Q: The target is barstar, the barnase inhibitor, from Micromonosporaceae: MADDEDLPVLVVDGAAFSDLEGFAREISKLIPYGGTWNGNLNDFDGLLRGKWGPFPEGGWVFRWVNSDLSRTALGYEATAVWREGLRRRCHPSHREGLEADIAAARRGEGETLFDMIVEMIRAHGAGGEEWEDNVVLELV

The starting minibinder is: MLKKSQIKELLHFARKVKYLIKLSSAEADIEIKEGLKEAIEKGVPPEVAEKYYKILFEIFFNRNLEKIDQVLEYLIKKYEKA

A: All structures and outcomes here come from comparing computed predictions, not from measurements.

Q: Binder Ile76, in helix 4, rests against target Glu129. How does Ile76→Lys look for binding?

A: Very promising: predicted binding improves greatly, and the mutation is kept. Lys76 lies along target Gly128, Glu129 and Trp131 and hydrogen-bonds to the Gly127 backbone. A long, positive side chain probably suits this acidic loop.

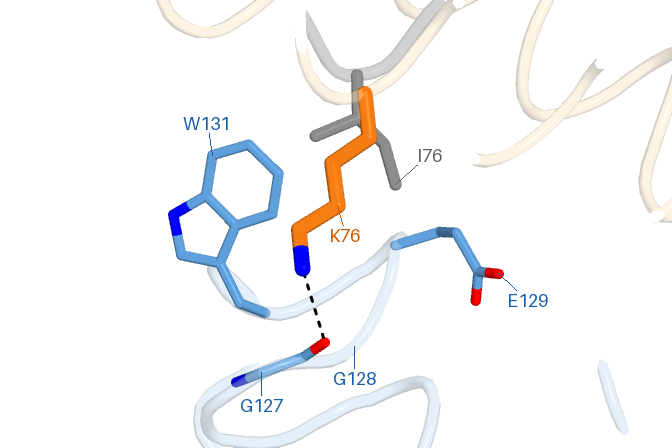
Ile76→Lys beside target Gly127, Glu129 and Trp131, with the old side chain gray, the new one orange and target residues blue. In every panel, a dashed line is a polar contact in that particular model; the text goes by what most predictions agree on, which may be fewer bonds.

Q: In helix 1, Leu11 touches target Glu129, and Arg15 forms salt bridges with target Asp45, Glu129 and Glu130. Any binding penalty from Leu11→His with Arg15→Lys?

A: Yes, a large predicted penalty. His11 keeps its contact, but Lys15 loses the Glu129 bridge. Lysine may span the acidic cluster less well than arginine, though either mutation could be responsible.

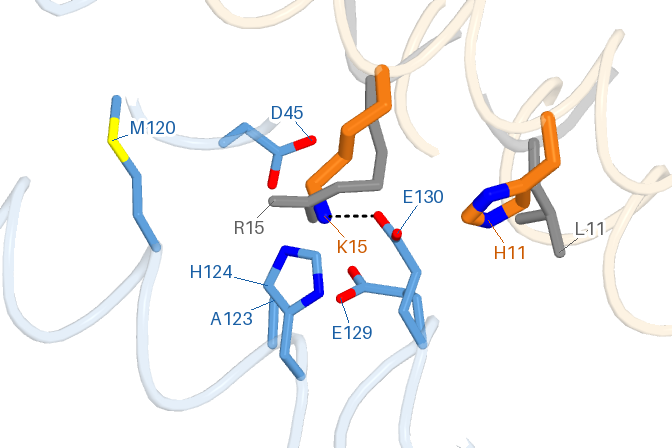
Arg15→Lys and Leu11→His near target Asp45, Glu129 and Glu130.

Q: Loop residue Ser25 grazes target Arg89 and His91, while Glu80 in helix 4 meets target Trp131. Is the Ser25→Asn, Glu80→Asp variant a stronger binder than the best design so far?

A: No, it is predicted to be weaker. Asn25 hydrogen-bonds to target Asn42, but the shorter Asp80 leaves Trp131, and that lost packing may outweigh the bond.

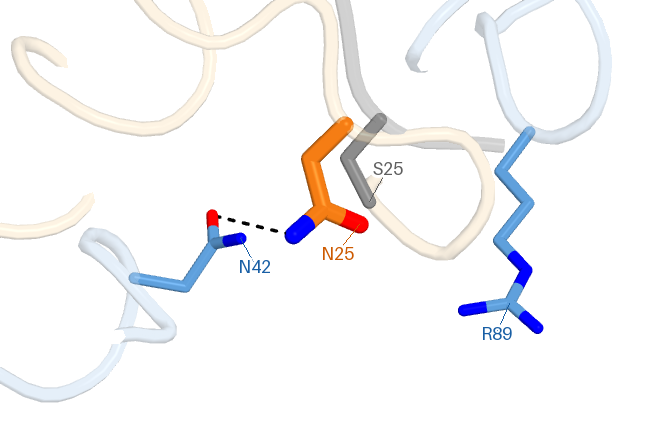
Ser25→Asn with target Asn42 and Arg89.

Q: Lys18, in helix 1, pairs with target Glu119. How would Lys18→Arg change the binder's engagement?

A: It weakens modelled engagement. The salt bridge survives, but binder Tyr19 loses its hydrogen bond to Glu119. Other small shifts accompany this, and no clear cause emerges.

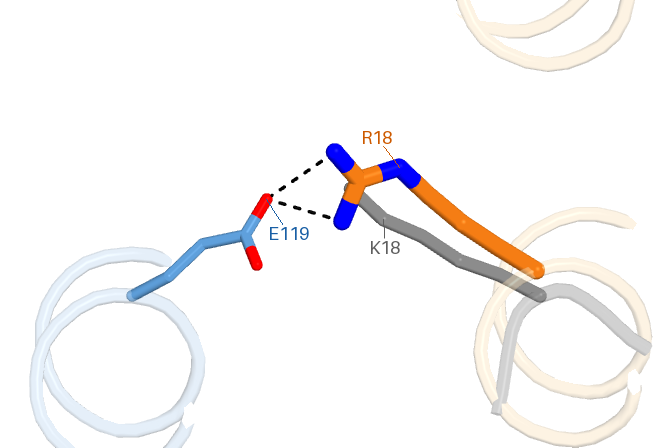
Lys18→Arg beside target Glu119.

Q: Loop residue Ala26 sits against target Arg89 and Cys90, bonding backbone to backbone with Arg89. Leu72, in helix 4, touches target Glu129. How does Ala26→Asp with Leu72→Ile look?

A: Unremarkable, with predicted binding about unchanged. Both keep their contacts, and Asp26 adds a salt bridge to Arg89, which may only repay the cost of taking its charge partly out of water.

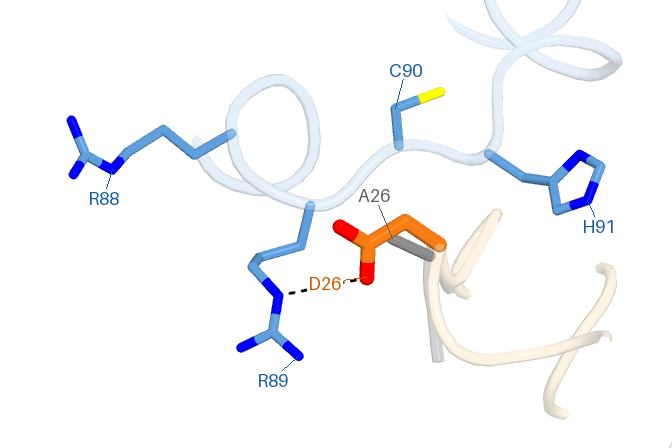
Ala26→Asp by target Arg89 and Cys90.

Q: Binder Lys76 holds the target's Gly127 loop, and both it and binder Glu80 touch target Trp131. Any penalty from Lys76→Asn with Glu80→Lys?

A: None predicted, and no bonus either. Both new side chains make only faint contact, so the Gly127 bond is not indispensable. Perhaps Lys80 compensates by keeping positive charge near the acidic loop.

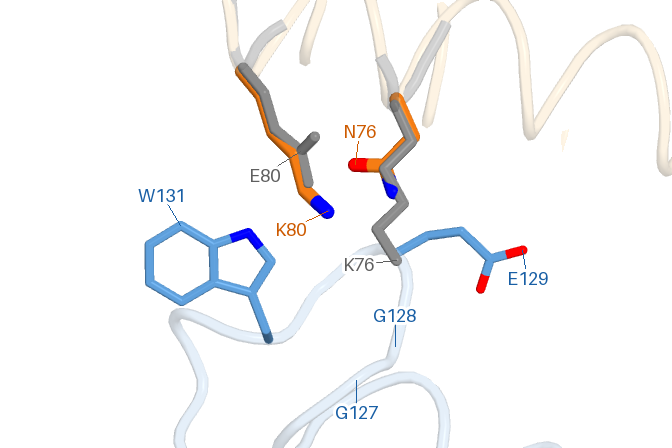
Lys76→Asn and Glu80→Lys near target Gly127, Glu129 and Trp131.

Q: Tyr19, in helix 1, bonds to target Glu119 and touches Met120. Phe60, in helix 3, leans on target His91 and His94. Does Tyr19→Met with Phe60→Tyr make a stronger binder?

A: No, it is predicted to be equivalent. Both retain their packing, which may be enough, although the Glu119 bond goes and binder Ser24 loses its hold on the histidines.

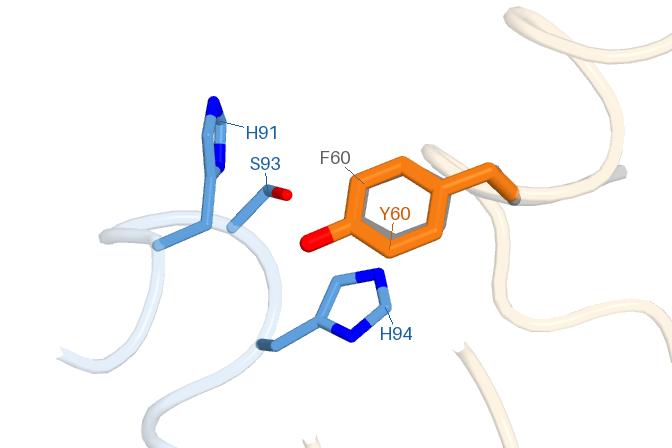
Phe60→Tyr with target His91, Ser93 and His94.

Q: Lys8, in helix 1, pairs with target Glu130 and Glu132. Loop residue Arg63 hydrogen-bonds to target His94 and Gly97 and pairs with Asp101. How would Lys8→Arg with Arg63→Leu change engagement?

A: It sharply weakens predicted engagement. Arg8 bridges target Glu130 and Asp133 but approaches the positive Arg49, while Leu63 keeps only packing against His94. Repulsion and lost polar bonds could both contribute.

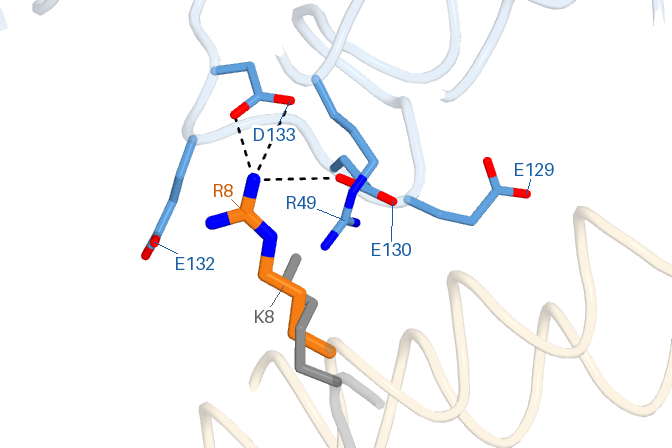
Lys8→Arg among target Arg49, Glu130, Glu132 and Asp133.

Q: Binder Tyr19 contacts target Glu119 and Met120, whereas Glu38, in helix 2, has no lasting partner on the target. How does Tyr19→Trp with Glu38→Arg look?

A: Computed binding is much the same. Trp19 covers target Met116, Glu119 and Met120, perhaps trading a hydrogen bond evenly for packing. Arg38 stays out of the interface.

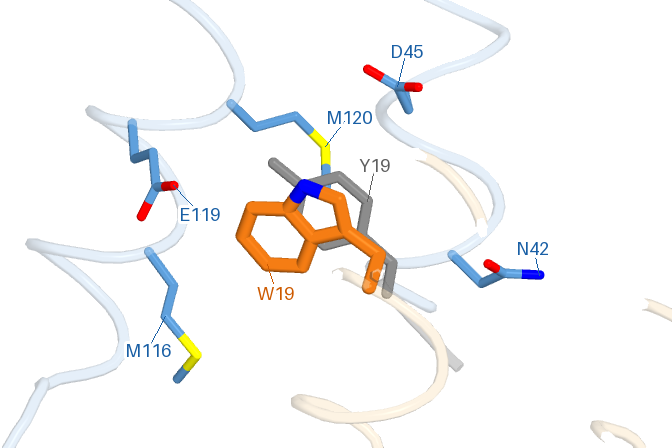
Tyr19→Trp near target Met116, Glu119 and Met120.

Q: Loop residue Ser24 bonds backbone to backbone with target His91 and also hydrogen-bonds to His94. Any penalty from Ser24→Asn?

A: Yes, a predicted penalty. Asn24 gives up both histidines and bonds to target Arg83 and Asp101 instead. The larger side chain probably cannot fit where serine sits.

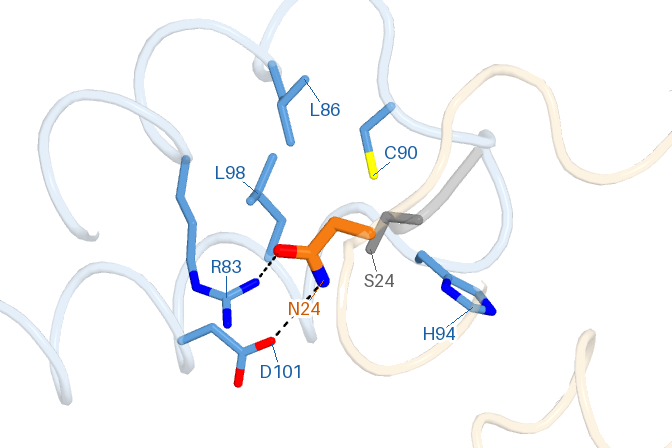
Ser24→Asn with target Arg83, His94 and Asp101.

Q: Leu20, in helix 1, brushes target Asn42, and binder Ala26 holds the target's Arg89 backbone. Is the Leu20→Val, Ala26→Asn variant stronger than the best design so far?

A: No, weaker in the prediction. Val20 remains marginal, while Asn26 touches Arg89 without the backbone bond. Binder Ser24 and Asp29 also lose hydrogen bonds, suggesting an unseated loop.

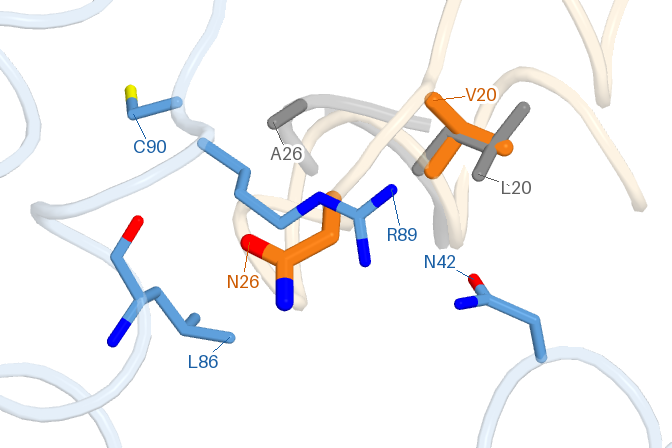
Ala26→Asn and Leu20→Val near target Asn42 and Arg89, with the old binder laid onto the new pose.

Q: Lys22, in helix 1, pairs with target Glu111 and Glu119 and touches Met116. Binder Leu72 meets target Glu129. How would Lys22→Leu with Leu72→Ile change engagement?

A: It leaves modelled engagement about unchanged. Ile72 keeps its contact, and Leu22 merely skims target Trp82, Arg83 and Leu86. The lost salt bridges therefore seem to be worth little.

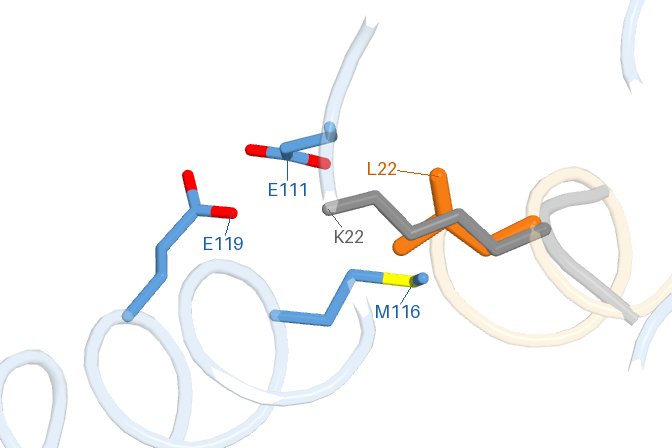
Lys22→Leu with target Glu111, Met116 and Glu119.

Q: Binder Ser25 grazes target Arg89 and His91, and binder Lys76 bonds to target Gly127. How does Ser25→Asn with Lys76→Tyr look?

A: Poor; predicted binding deteriorates. Asn25 touches target Asn42, and Tyr76 bonds to target Trp131 instead of Gly127. The lost charge may matter, but Asn25 is also suspect, having now appeared in two setbacks.

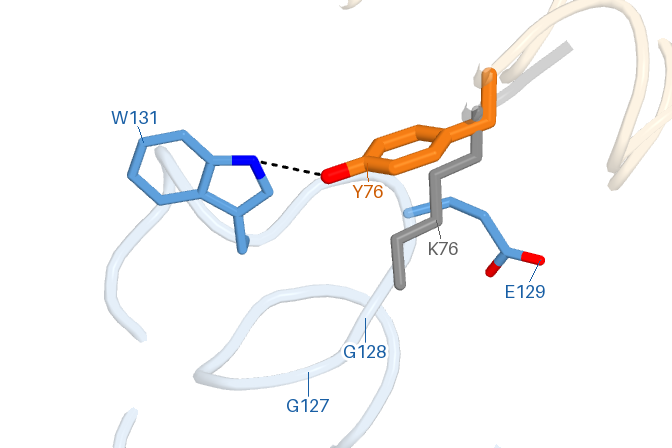
Lys76→Tyr beside target Gly127, Glu129 and Trp131.

Q: Binder Lys22 bridges target Glu111 and Glu119, and binder Ala26 rests on target Arg89 and Cys90. Any penalty from Lys22→Ile with Ala26→Leu?

A: None; it is a predicted bonus, and both join Lys76 in the best design so far. Ile22 lightly touches target Trp82 and its neighbours, Leu26 preserves alanine's contacts, and binder Tyr19 gains target Asn42. Extra nonpolar surface may help, but neither mutation can be credited alone.

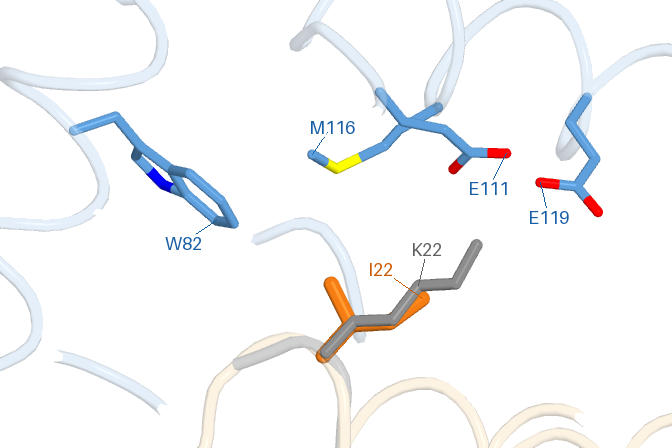
Lys22→Ile near target Trp82, Glu111, Met116 and Glu119.

Q: Binder Ser24 still bonds to target His91 and His94. Is the Ser24→Thr variant a stronger binder?

A: No, it is predicted to be far weaker. Thr24 keeps the His91 backbone bond, but both it and binder Arg63 lose their hydrogen bonds to His94. The added methyl probably crowds a tight site.

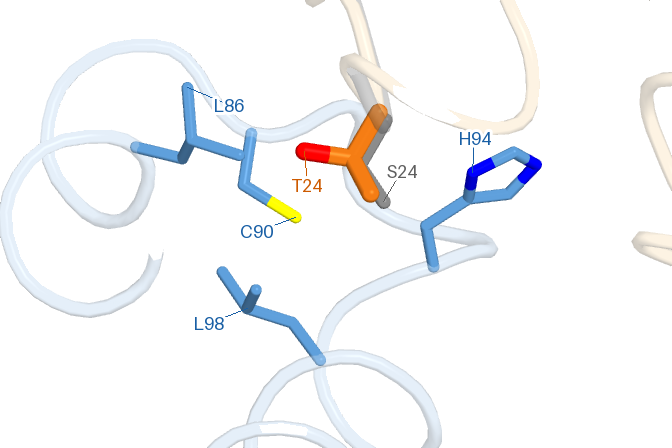
Ser24→Thr among target Cys90, His94 and Leu98.

Q: Leu23, ending helix 1, lies against target Asn42 and Trp82, and binder Leu72 against target Glu129. How would Leu23→Pro with Leu72→Glu change engagement?

A: It greatly weakens predicted engagement. The binder cannot be placed reliably, so its new contacts are unknown. Proline might distort the helix, and Glu72 might repel Glu129.

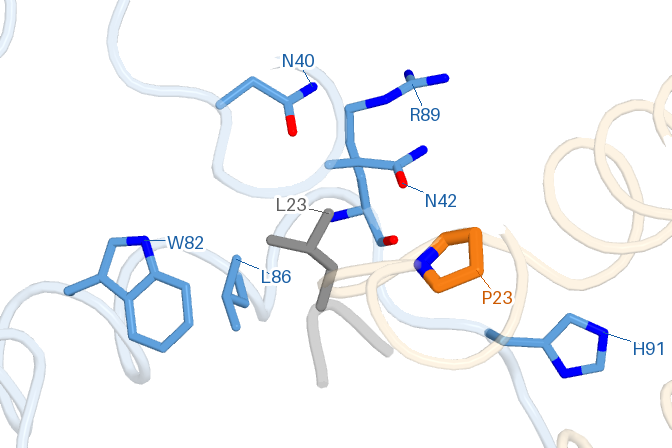
Leu23→Pro near target Asn42 and Trp82, with the variant laid onto the earlier design's pose.

Q: Binder Leu11 now only brushes target Glu129, while binder Leu23 contacts target Asn42 and Trp82. How does Leu11→Ile with Leu23→Gln look?

A: Promising: predicted binding improves, and both are kept. Ile11 settles against target Glu129 and Glu130. Gln23 retains Trp82 and hydrogen-bonds to target Asn42 and the Leu41 backbone. Its amide plausibly satisfies polar groups that leucine cannot, though Ile11 may share the credit.

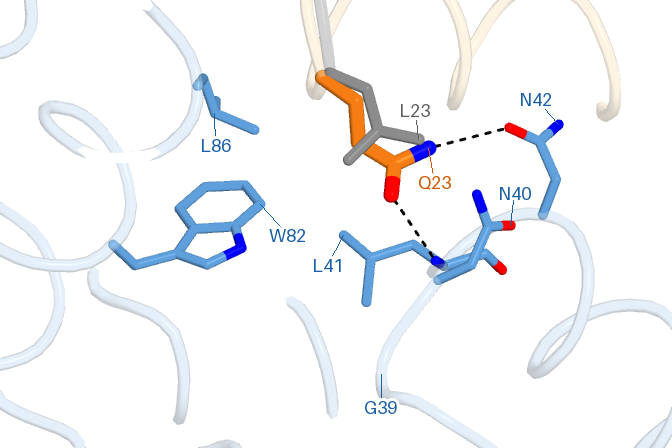
Leu23→Gln with target Leu41, Asn42 and Trp82.

Q: Which design is best overall?

A: The one carrying Leu11→Ile, Lys22→Ile, Leu23→Gln, Ala26→Leu and Ile76→Lys, predicted to bind far better than the start: MLKKSQIKELIHFARKVKYLIIQSSLEADIEIKEGLKEAIEKGVPPEVAEKYYKILFEIFFNRNLEKIDQVLEYLKKKYEKA

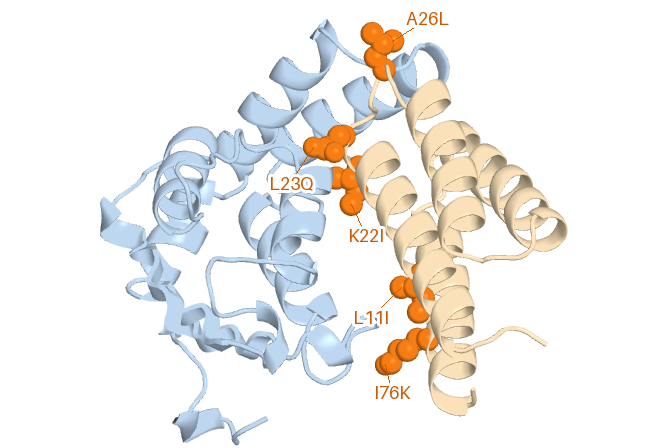
The final complex, with the target pale blue, the binder pale orange and side chains that differ from the start as orange spheres.

Q: What does this target want from a binder?

A: The predictions favor positive side chains facing the target's acidic patch at Glu129, Glu130 and Glu132, supplied by binder Lys8, Arg15 and Lys76, with Ile11 and Leu72 packing alongside. Around target Arg89 to His94, they favor a small serine at binder position 24, an intact backbone bond at 26, an aromatic ring at 60 and an arginine at 63 reaching target Asp101. Between these patches, they favor a bulky residue at binder position 19, a nonpolar one at 22 and a hydrogen-bonding glutamine at 23.

They disfavor replacing binder Ser24 with threonine or asparagine, or Lys18 with arginine. Less certainly, since these come in pairs, they disfavor replacing binder Arg15 or Arg63, and placing asparagine at 25 or 26, proline at 23 or glutamate at 72. An added salt bridge or hydrogen bond does not by itself ensure better predicted binding.